# Designing a nanobody against an Aliiroseovarius response regulator

The target was a response regulator from Aliiroseovarius, or possibly one domain of it.

Target sequence: MVTVVYVDDETVICDEVRDALSYLPCNAHVFDDSHDCWEFLEKCDGKVDVLIADLMMPKLNGAELIQLCLASFGGSIKYVLISGRMETGESIRRILPNLDRVMSKPIKTAEFAKIVEAAS

Starting nanobody, numbered sequentially along the chain: QVQLVESGGGLVQAGGSLRLSCAASGFTFNIQVAGWYRQAPGKEREFVAAIIWISGSTYYADSVKGRFTISRDNAKNTVYLQMNSLKPEDTAVYYCAVFATDPYNPRKSEQYWGQGTQVTVSS

The two are predicted to dock like this:
Amino acid sequence: MVTVVYVDDETVICDEVRDALSYLPCNAHVFDDSHDCWEFLEKCDGKVDVLIADLMMPKLNGAELIQLCLASFGGSIKYVLISGRMETGESIRRILPNLDRVMSKPIKTAEFAKIVEAAS
Amino acid sequence: QVQLVESGGGLVQAGGSLRLSCAASGFTFNIQVAGWYRQAPGKEREFVAAIIWISGSTYYADSVKGRFTISRDNAKNTVYLQMNSLKPEDTAVYYCAVFATDPYNPRKSEQYWGQGTQVTVSS
């Protein structure tokens, strides 16, 4: 079963994502704090299939979180970066070319289903 | 080609300090993250500390918080680990690792590892 991690500092969005992922064939872990997300990933030695991170988060932003994961766990995880504007996300891809996907907010439930299916 | 050279390991008594260095060479890459990892005999490699190269933000394993400090010198492409208040359970081979992007192939970023340096803390 696919293990999906989602992180976004907006709690309301996390609640919506948790609900959307509950209908999909995945083990979902949703965090509203990027440090909590990093701690989870460190403890499981990055043994997850997908990390979906919002770019704009305080302290440890989504790009920095993905960089930490790449440095620590290598390229076994599929990385999805979410931003408020696609132009911003594509600029990040130039300095972080290992991203599997860049998406803009808002993210529809069907896009989560595609991500889970691709990771299967 | 990226080359990582660790130094500063050795034998020290509990309560002592060591400073590890990792010099990264090969300006054909841009460092994104640098970190330290350790492996004790019969155990899996574990995360110790990391630094985001551009921002300077640092992250530590719970077991070393308050005792270890990671830092970097951008001009020398060098990352350091200051280890204070060392305990026998800190005994391990310490590896430097770097995640970097090749300037000539920006679609390719790779994880690079040093050969390791032994740290032994006697009780």

All structures and binding outcomes described here were computed, and none has been measured.

## 1. T101V

The predicted affinity of the T101V variant came out behind that of the starting design. Thr101, in CDR3, had only grazed the target's Ile95 and Pro97. With valine, the complex could not be modelled reliably, and such faint contacts did not explain why.

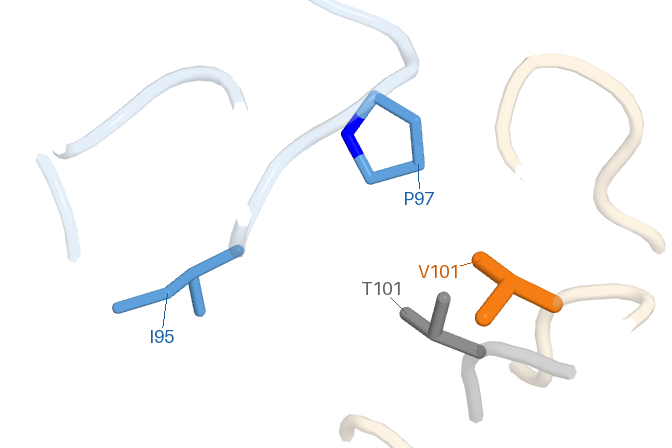
T101V near the target's Ile95 and Pro97, with the old side chain gray, the new one orange and target residues blue. The close-ups each come from a single predicted structure, whose polar contacts are dashed; some don't hold up in repeat predictions, and the text doesn't count them.

## 2. S109G

It seemed that S109G left predicted affinity far higher, and this variant became the best design so far. Ser109, in CDR3, had hydrogen-bonded to the target's Asn98, and glycine did so through its backbone.

Elsewhere, binder Gln32 reached target Pro97, binder Phe47 formed a backbone hydrogen bond to target Glu42, and binder Phe99 met target Gly74. An unfavorable pairing of binder Glu44 with target Asp45 also disappeared. Glycine's flexibility may have let the whole nanobody settle more comfortably.

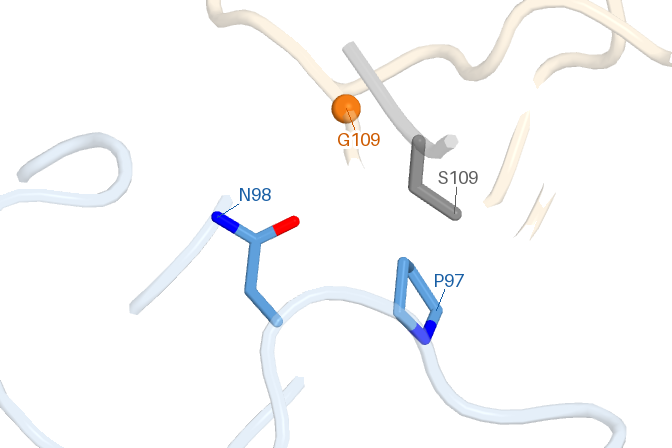
S109G beside the target's Pro97 and Asn98.

## 3. Y104R

In the prediction, the Y104R variant performed on par with the best design so far, and it was not adopted. Neither tyrosine nor arginine at this CDR3 position touched the target consistently, which probably explained why the added charge mattered little.

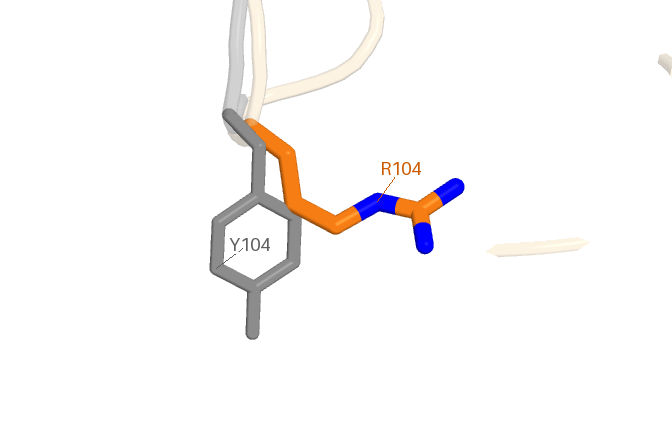
Y104R, with no target residue close enough to be drawn.

## 4. Q111T

According to the structural model, Q111T greatly decreased binding, so glutamine stayed. Gln111, in CDR3, had hydrogen-bonded to the backbone of the target's Ala71 and Ser72 and rested against Gly74. The shorter threonine bonded instead to the Leu70 backbone and leaned on Ala71, while binder Phe99 shifted from target Gly74 to Ala71. In this setting, glutamine's reach may have helped hold the loop near Gly74.

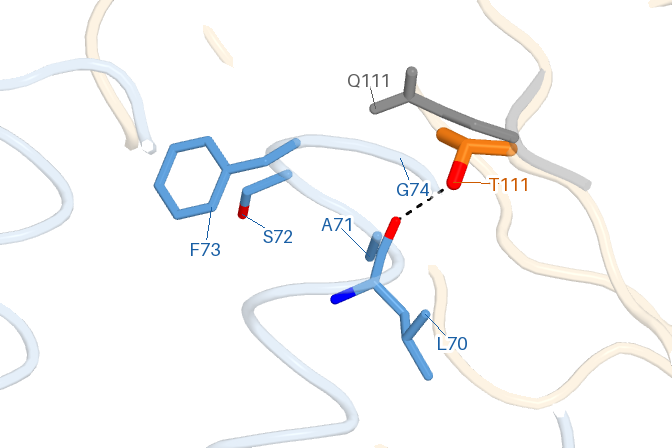
Q111T beside the target's stretch from Leu70 to Gly74.

## 5. V33D

The model suggested that V33D left affinity far lower than before, and it was dropped. Val33, in CDR1, had nestled against the target's Gln67 and Ala71, whereas the aspartate variant found no dependable placement. Burying a charge in this snug spot was probably costly.

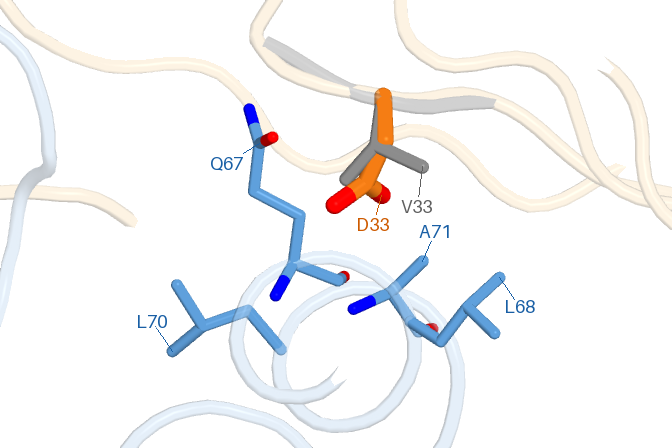
V33D laid onto the earlier design's pose, near the target's Gln67, Leu68, Leu70 and Ala71.

## 6. Y59R/K108N

The Y59R/K108N variant gave a large loss in predicted affinity and was set aside. Tyr59, in CDR2, had lain against the target's Leu60, Glu64 and Leu68 and hydrogen-bonded to Glu64. Lys108, in CDR3, had merely brushed target Pro97 and Asn98. No trustworthy complex emerged. Losing an aromatic ring beside two leucines was the likelier cause, although the substitutions were not separated.

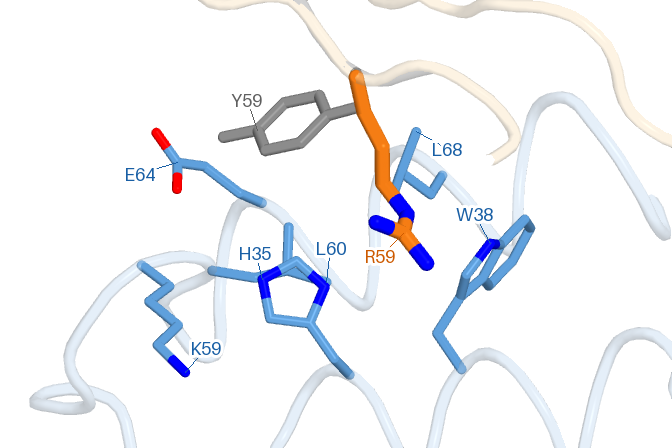
Y59R laid onto the earlier design's pose, among the target's His35, Trp38, Leu60, Glu64 and Leu68.

## 7. I52F/T101V

The predicted affinity of the I52F/T101V variant came out ahead, making it the best design so far. In CDR2, Ile52 had contacted only the target's Gln67, while phenylalanine spread across Leu60, Glu64, Gln67 and Leu68. In CDR3, Val101 kept threonine's contact with target Pro97.

The binder's Tyr59 gave up target Glu64, hydrogen-bonded to His35 and met Trp38. Binder Phe47 traded side-chain contact with target Glu42 for Leu68. The broader nonpolar coverage at position 52 offered a plausible explanation, especially as T101V alone had fared worse earlier. However, I52F was never tested alone, so the gain belonged to the pair.

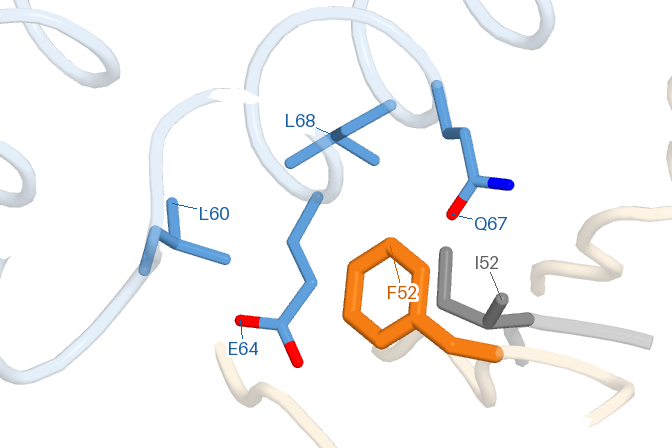
I52F against the target's Leu60, Glu64, Gln67 and Leu68.

## 8. P106V

It appeared that P106V left predicted affinity much lower, and proline was retained. Pro106, in CDR3, had made only glancing contact with the target's Pro97, yet the valine variant could not be positioned with confidence. Proline restricts the backbone, so its role may have been to shape the loop.

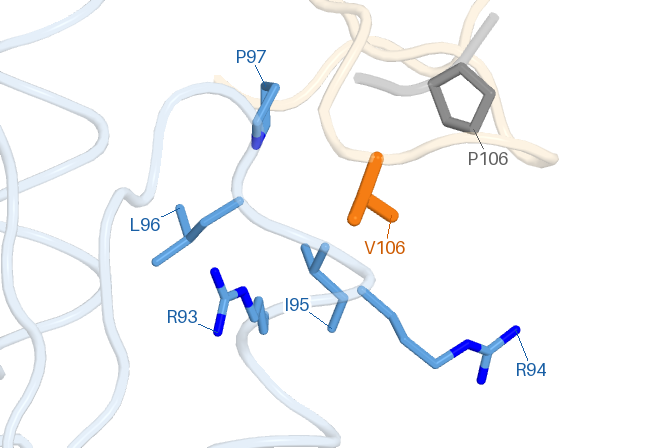
P106V near the target's stretch from Arg93 to Pro97.

## 9. S57G/V101I

The S57G/V101I variant was predicted to perform far worse than the best design so far and was discarded. Ser57, in CDR2, had scarcely reached the target's Glu64, and Val101, in CDR3, had sat against target Pro97. The variant's binding arrangement was uncertain. Glycine might have loosened CDR2, or isoleucine might have crowded Pro97, but neither effect was isolated.

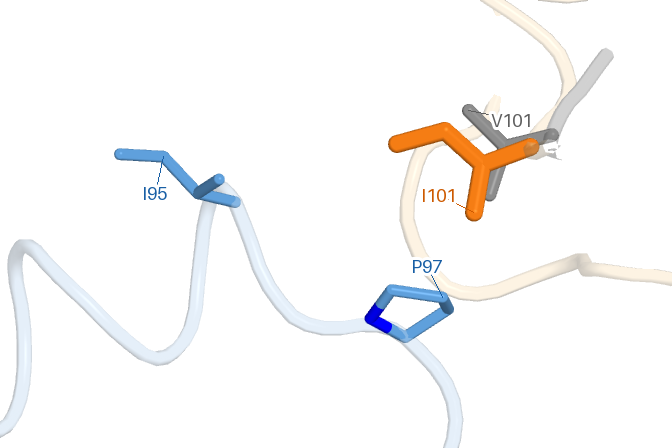
V101I laid onto the earlier design's pose, near the target's Ile95 and Pro97.

## 10. F52D

According to the model, F52D sharply decreased binding, and it was rejected. The CDR2 phenylalanine had covered the target's Leu60, Glu64, Gln67 and Leu68, and no reliable complex formed with aspartate. A short, negative side chain would probably leave the leucines uncovered while repelling Glu64.

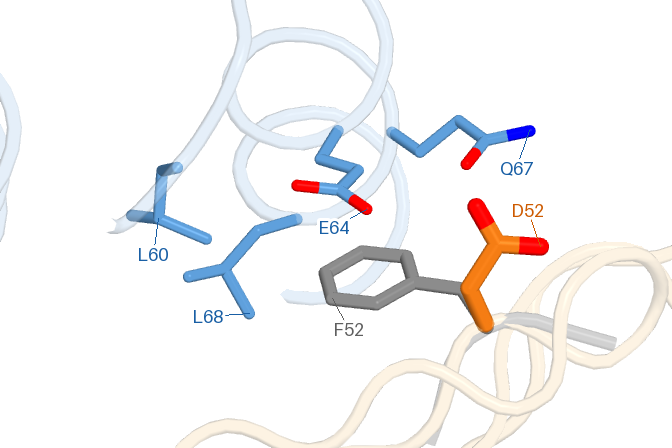
F52D laid onto the earlier design's pose, facing the target's Leu60, Glu64, Gln67 and Leu68.

## 11. F52Q/S57L

The model suggested that F52Q/S57L left affinity far lower than before, so neither substitution was kept. Both lay in CDR2, where Phe52 had covered the target's patch around Leu60 and Leu68, and Ser57 had skimmed target Glu64. The variant lacked a convincing placement. Even an uncharged polar residue may have suited that patch poorly, though Leu57 could also have been responsible.

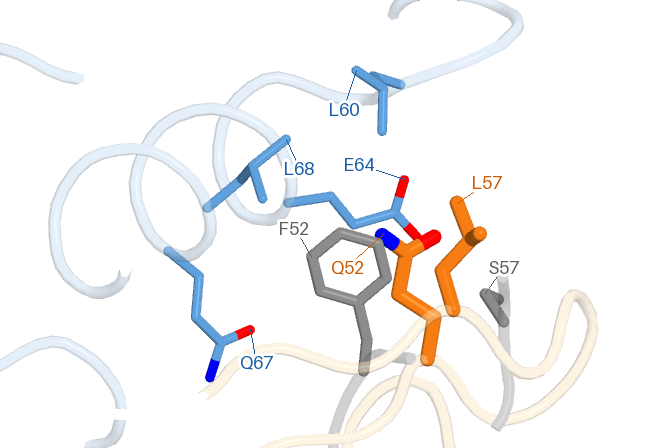
F52Q/S57L near the target's Leu60, Glu64, Gln67 and Leu68.

## 12. Q111T

Made in the design that now carried I52F/T101V, Q111T gave a gain in predicted affinity and became the best design so far. Here Gln111, in CDR3, had hydrogen-bonded to the backbone of the target's Ala71 and Ser72 and lain against Ala71. Threonine kept both interactions with Ala71 and lost the bond to Ser72.

These contacts alone did not explain the improvement. Unlike in variant 4, however, the Ala71 bond survived and this residue had no Gly74 contact to lose. The value of the substitution apparently depended on its surroundings.

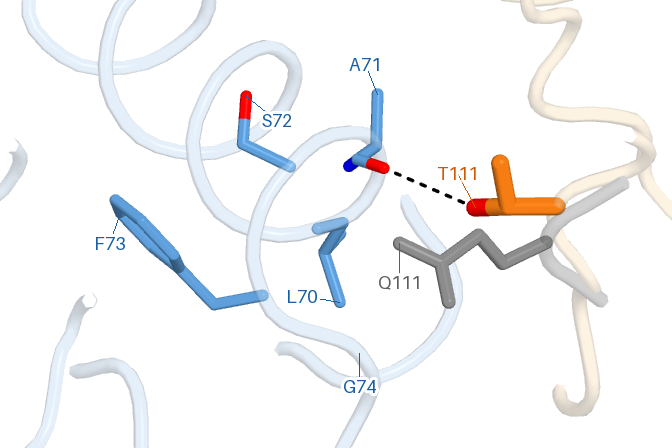
Q111T alongside the target's Leu70, Ala71, Ser72, Phe73 and Gly74.

## 13. Y59M

The predicted affinity of the Y59M variant came out far behind the best design so far, and tyrosine stayed. Tyr59, in CDR2, had hydrogen-bonded to the target's His35 and pressed against Trp38, Leu60 and Leu68. With methionine, the nanobody docked differently, placing this residue against target Gln67 and Pro97. Nonpolar character alone thus seemed insufficient without tyrosine's ring, its hydroxyl or both.

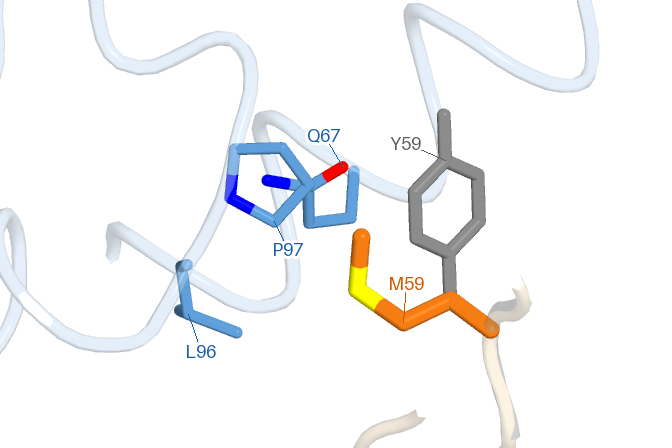
Y59M near the target's Gln67, Leu96 and Pro97, with the old binder laid onto the new pose.

## 14. Y59R/R107D

It seemed that Y59R/R107D left predicted affinity far lower, and it was not carried forward. The nanobody again changed orientation. In CDR2, Arg59 hydrogen-bonded to the target's Gln67, abandoning tyrosine's site at His35, Trp38 and the leucines. In CDR3, Arg107 had lightly touched target Pro97 and Asn98, whereas Asp107 met Arg85 and made a backbone hydrogen bond to Thr88. Either substitution could have contributed, but the result fitted the other losses seen on replacing Tyr59.

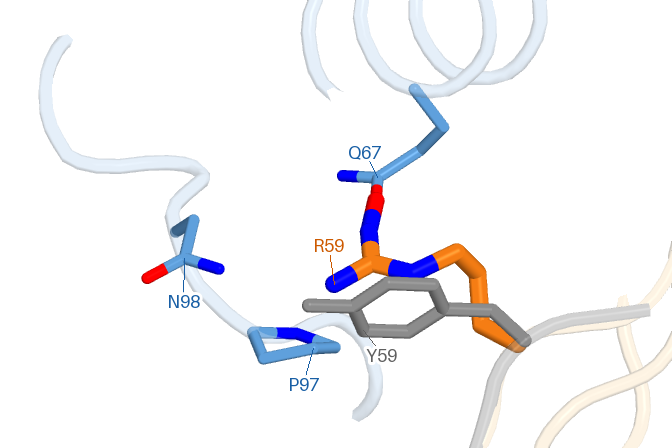
Y59R near the target's Gln67, Pro97 and Asn98, with the old binder laid onto the new pose.

## 15. F52W

The F52W variant performed far worse in the prediction than the best design so far and was dropped. Phe52, in CDR2, had fitted against the target's Leu60, Glu64 and Gln67, but tryptophan yielded no dependable complex. Its double ring was probably too bulky for a site that had accommodated isoleucine and phenylalanine.

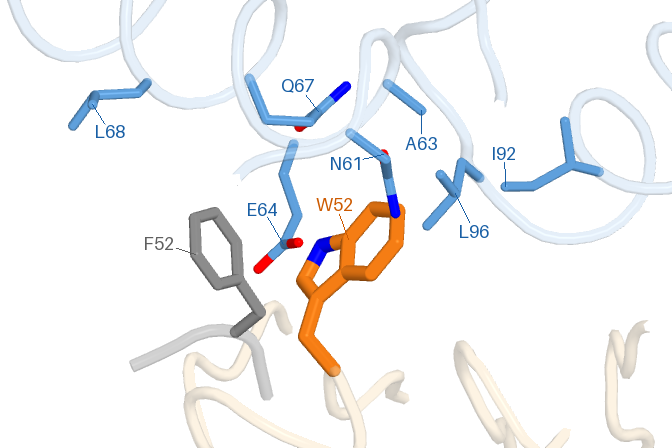
F52W among the target's Glu64, Gln67, Leu68 and neighboring residues.

## 16. F99E/R107H

According to the structural model, F99E/R107H greatly decreased binding, and the pair was rejected. Both positions lay in CDR3, where Phe99 had rested on the target's Leu70 and Ala71, and Arg107 had just grazed target Pro97 and Asn98. The variant could not be placed reliably. A charge against those nonpolar residues was the likelier problem, though His107 was not ruled out.

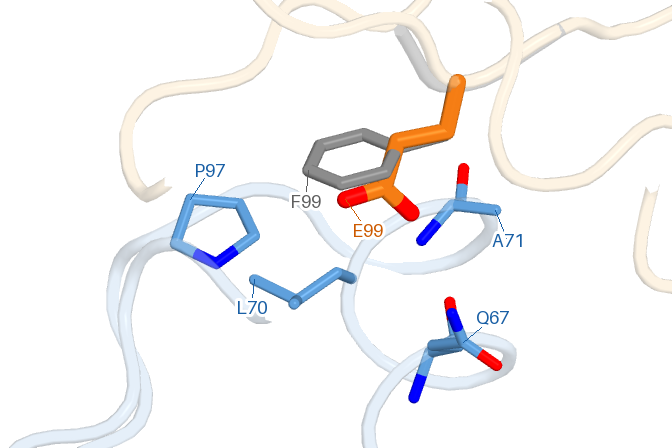
F99E laid onto the earlier design's pose, near the target's Gln67, Leu70, Ala71 and Pro97.

## 17. F99Y

The model suggested that F99Y left affinity about where it was, so phenylalanine remained. Tyrosine preserved this CDR3 residue's contacts with the target's Leu70 and Ala71 and added a hydrogen bond to Asn98. Meanwhile, binder Val101 lost touch with target Pro97, which may have offset the new bond.

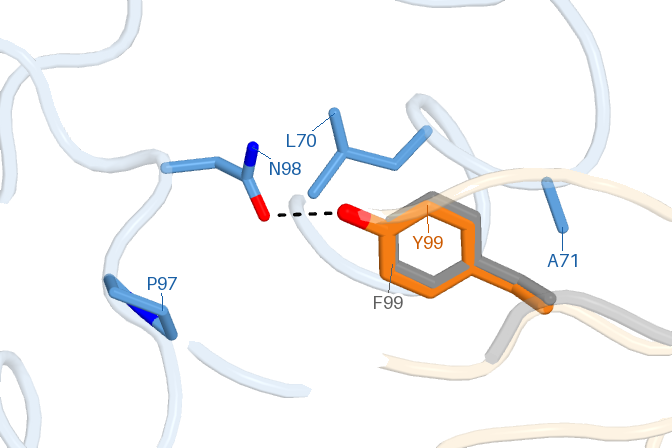
F99Y beside the target's Leu70, Ala71, Pro97 and Asn98.

## 18. F99L

The F99L variant gave roughly equal predicted affinity and was not adopted. Leucine kept phenylalanine's contacts from CDR3 to the target's Leu70 and Ala71 and also reached Gln67. Binder Gln32 met target Pro97, and binder Arg107 formed a backbone-to-backbone hydrogen bond with target Asn98, without net benefit. This position apparently needed nonpolar bulk but not necessarily a ring.

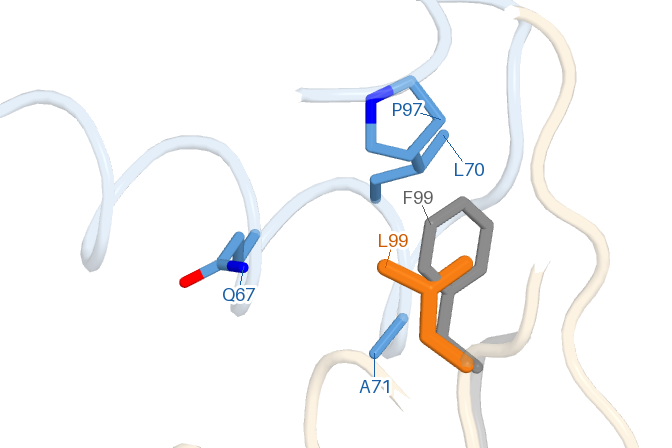
F99L beside the target's Gln67, Leu70, Ala71 and Pro97.

## The final design

The best design overall was variant 12, carrying I52F/T101V/S109G/Q111T. Its interface was modelled with confidence, and its predicted binding was far better than that of the starting nanobody.

Final sequence: QVQLVESGGGLVQAGGSLRLSCAASGFTFNIQVAGWYRQAPGKEREFVAAIFWISGSTYYADSVKGRFTISRDNAKNTVYLQMNSLKPEDTAVYYCAVFAVDPYNPRKGETYWGQGTQVTVSS

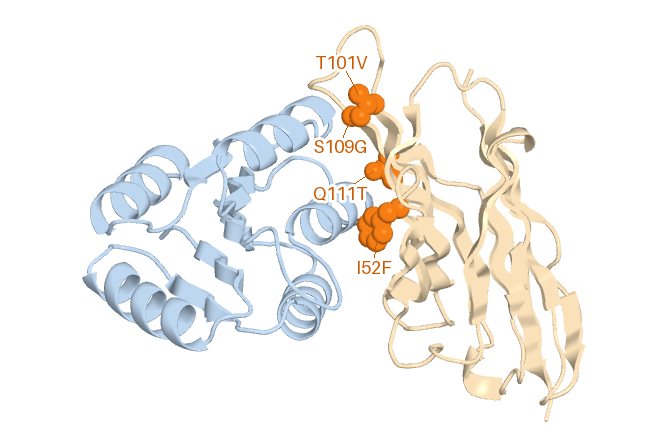
The whole final complex, with the target pale blue, the binder pale orange and the side chains that differ from the start as orange spheres.

## What the predictions favored

The predictions favored nonpolar coverage of the target's helical face. On the binder, this meant Phe52 against target Leu60, Glu64 and Gln67, and Val33 against Gln67. Tyr59 covered target Trp38, Leu60 and Leu68 while hydrogen-bonding to His35. At position 99, phenylalanine, tyrosine and leucine served about equally over target Leu70 and Ala71.

In CDR3, the predictions favored glycine at 109 and proline at 106. Val101 at target Pro97 was favored only in company with Phe52, and Thr111 at target Ala71 only once that pair was present.

Several supporting contacts were never varied. Binder Gln32 bonded to the backbone of target Ile95, binder Tyr37 bonded to Ser72, and binder Phe47 lay against Trp38 and Leu68. Binder Asp62 bonded to target His35 despite sitting near the like-charged Glu39.

The predictions argued against aspartate at 33 or 52, tryptophan at 52 and replacing Tyr59. Less certainly, because they came in pairs, they also disfavored glutamine at 52, glutamate at 99, isoleucine at 101 and changes to Ser57, Arg107 or Lys108.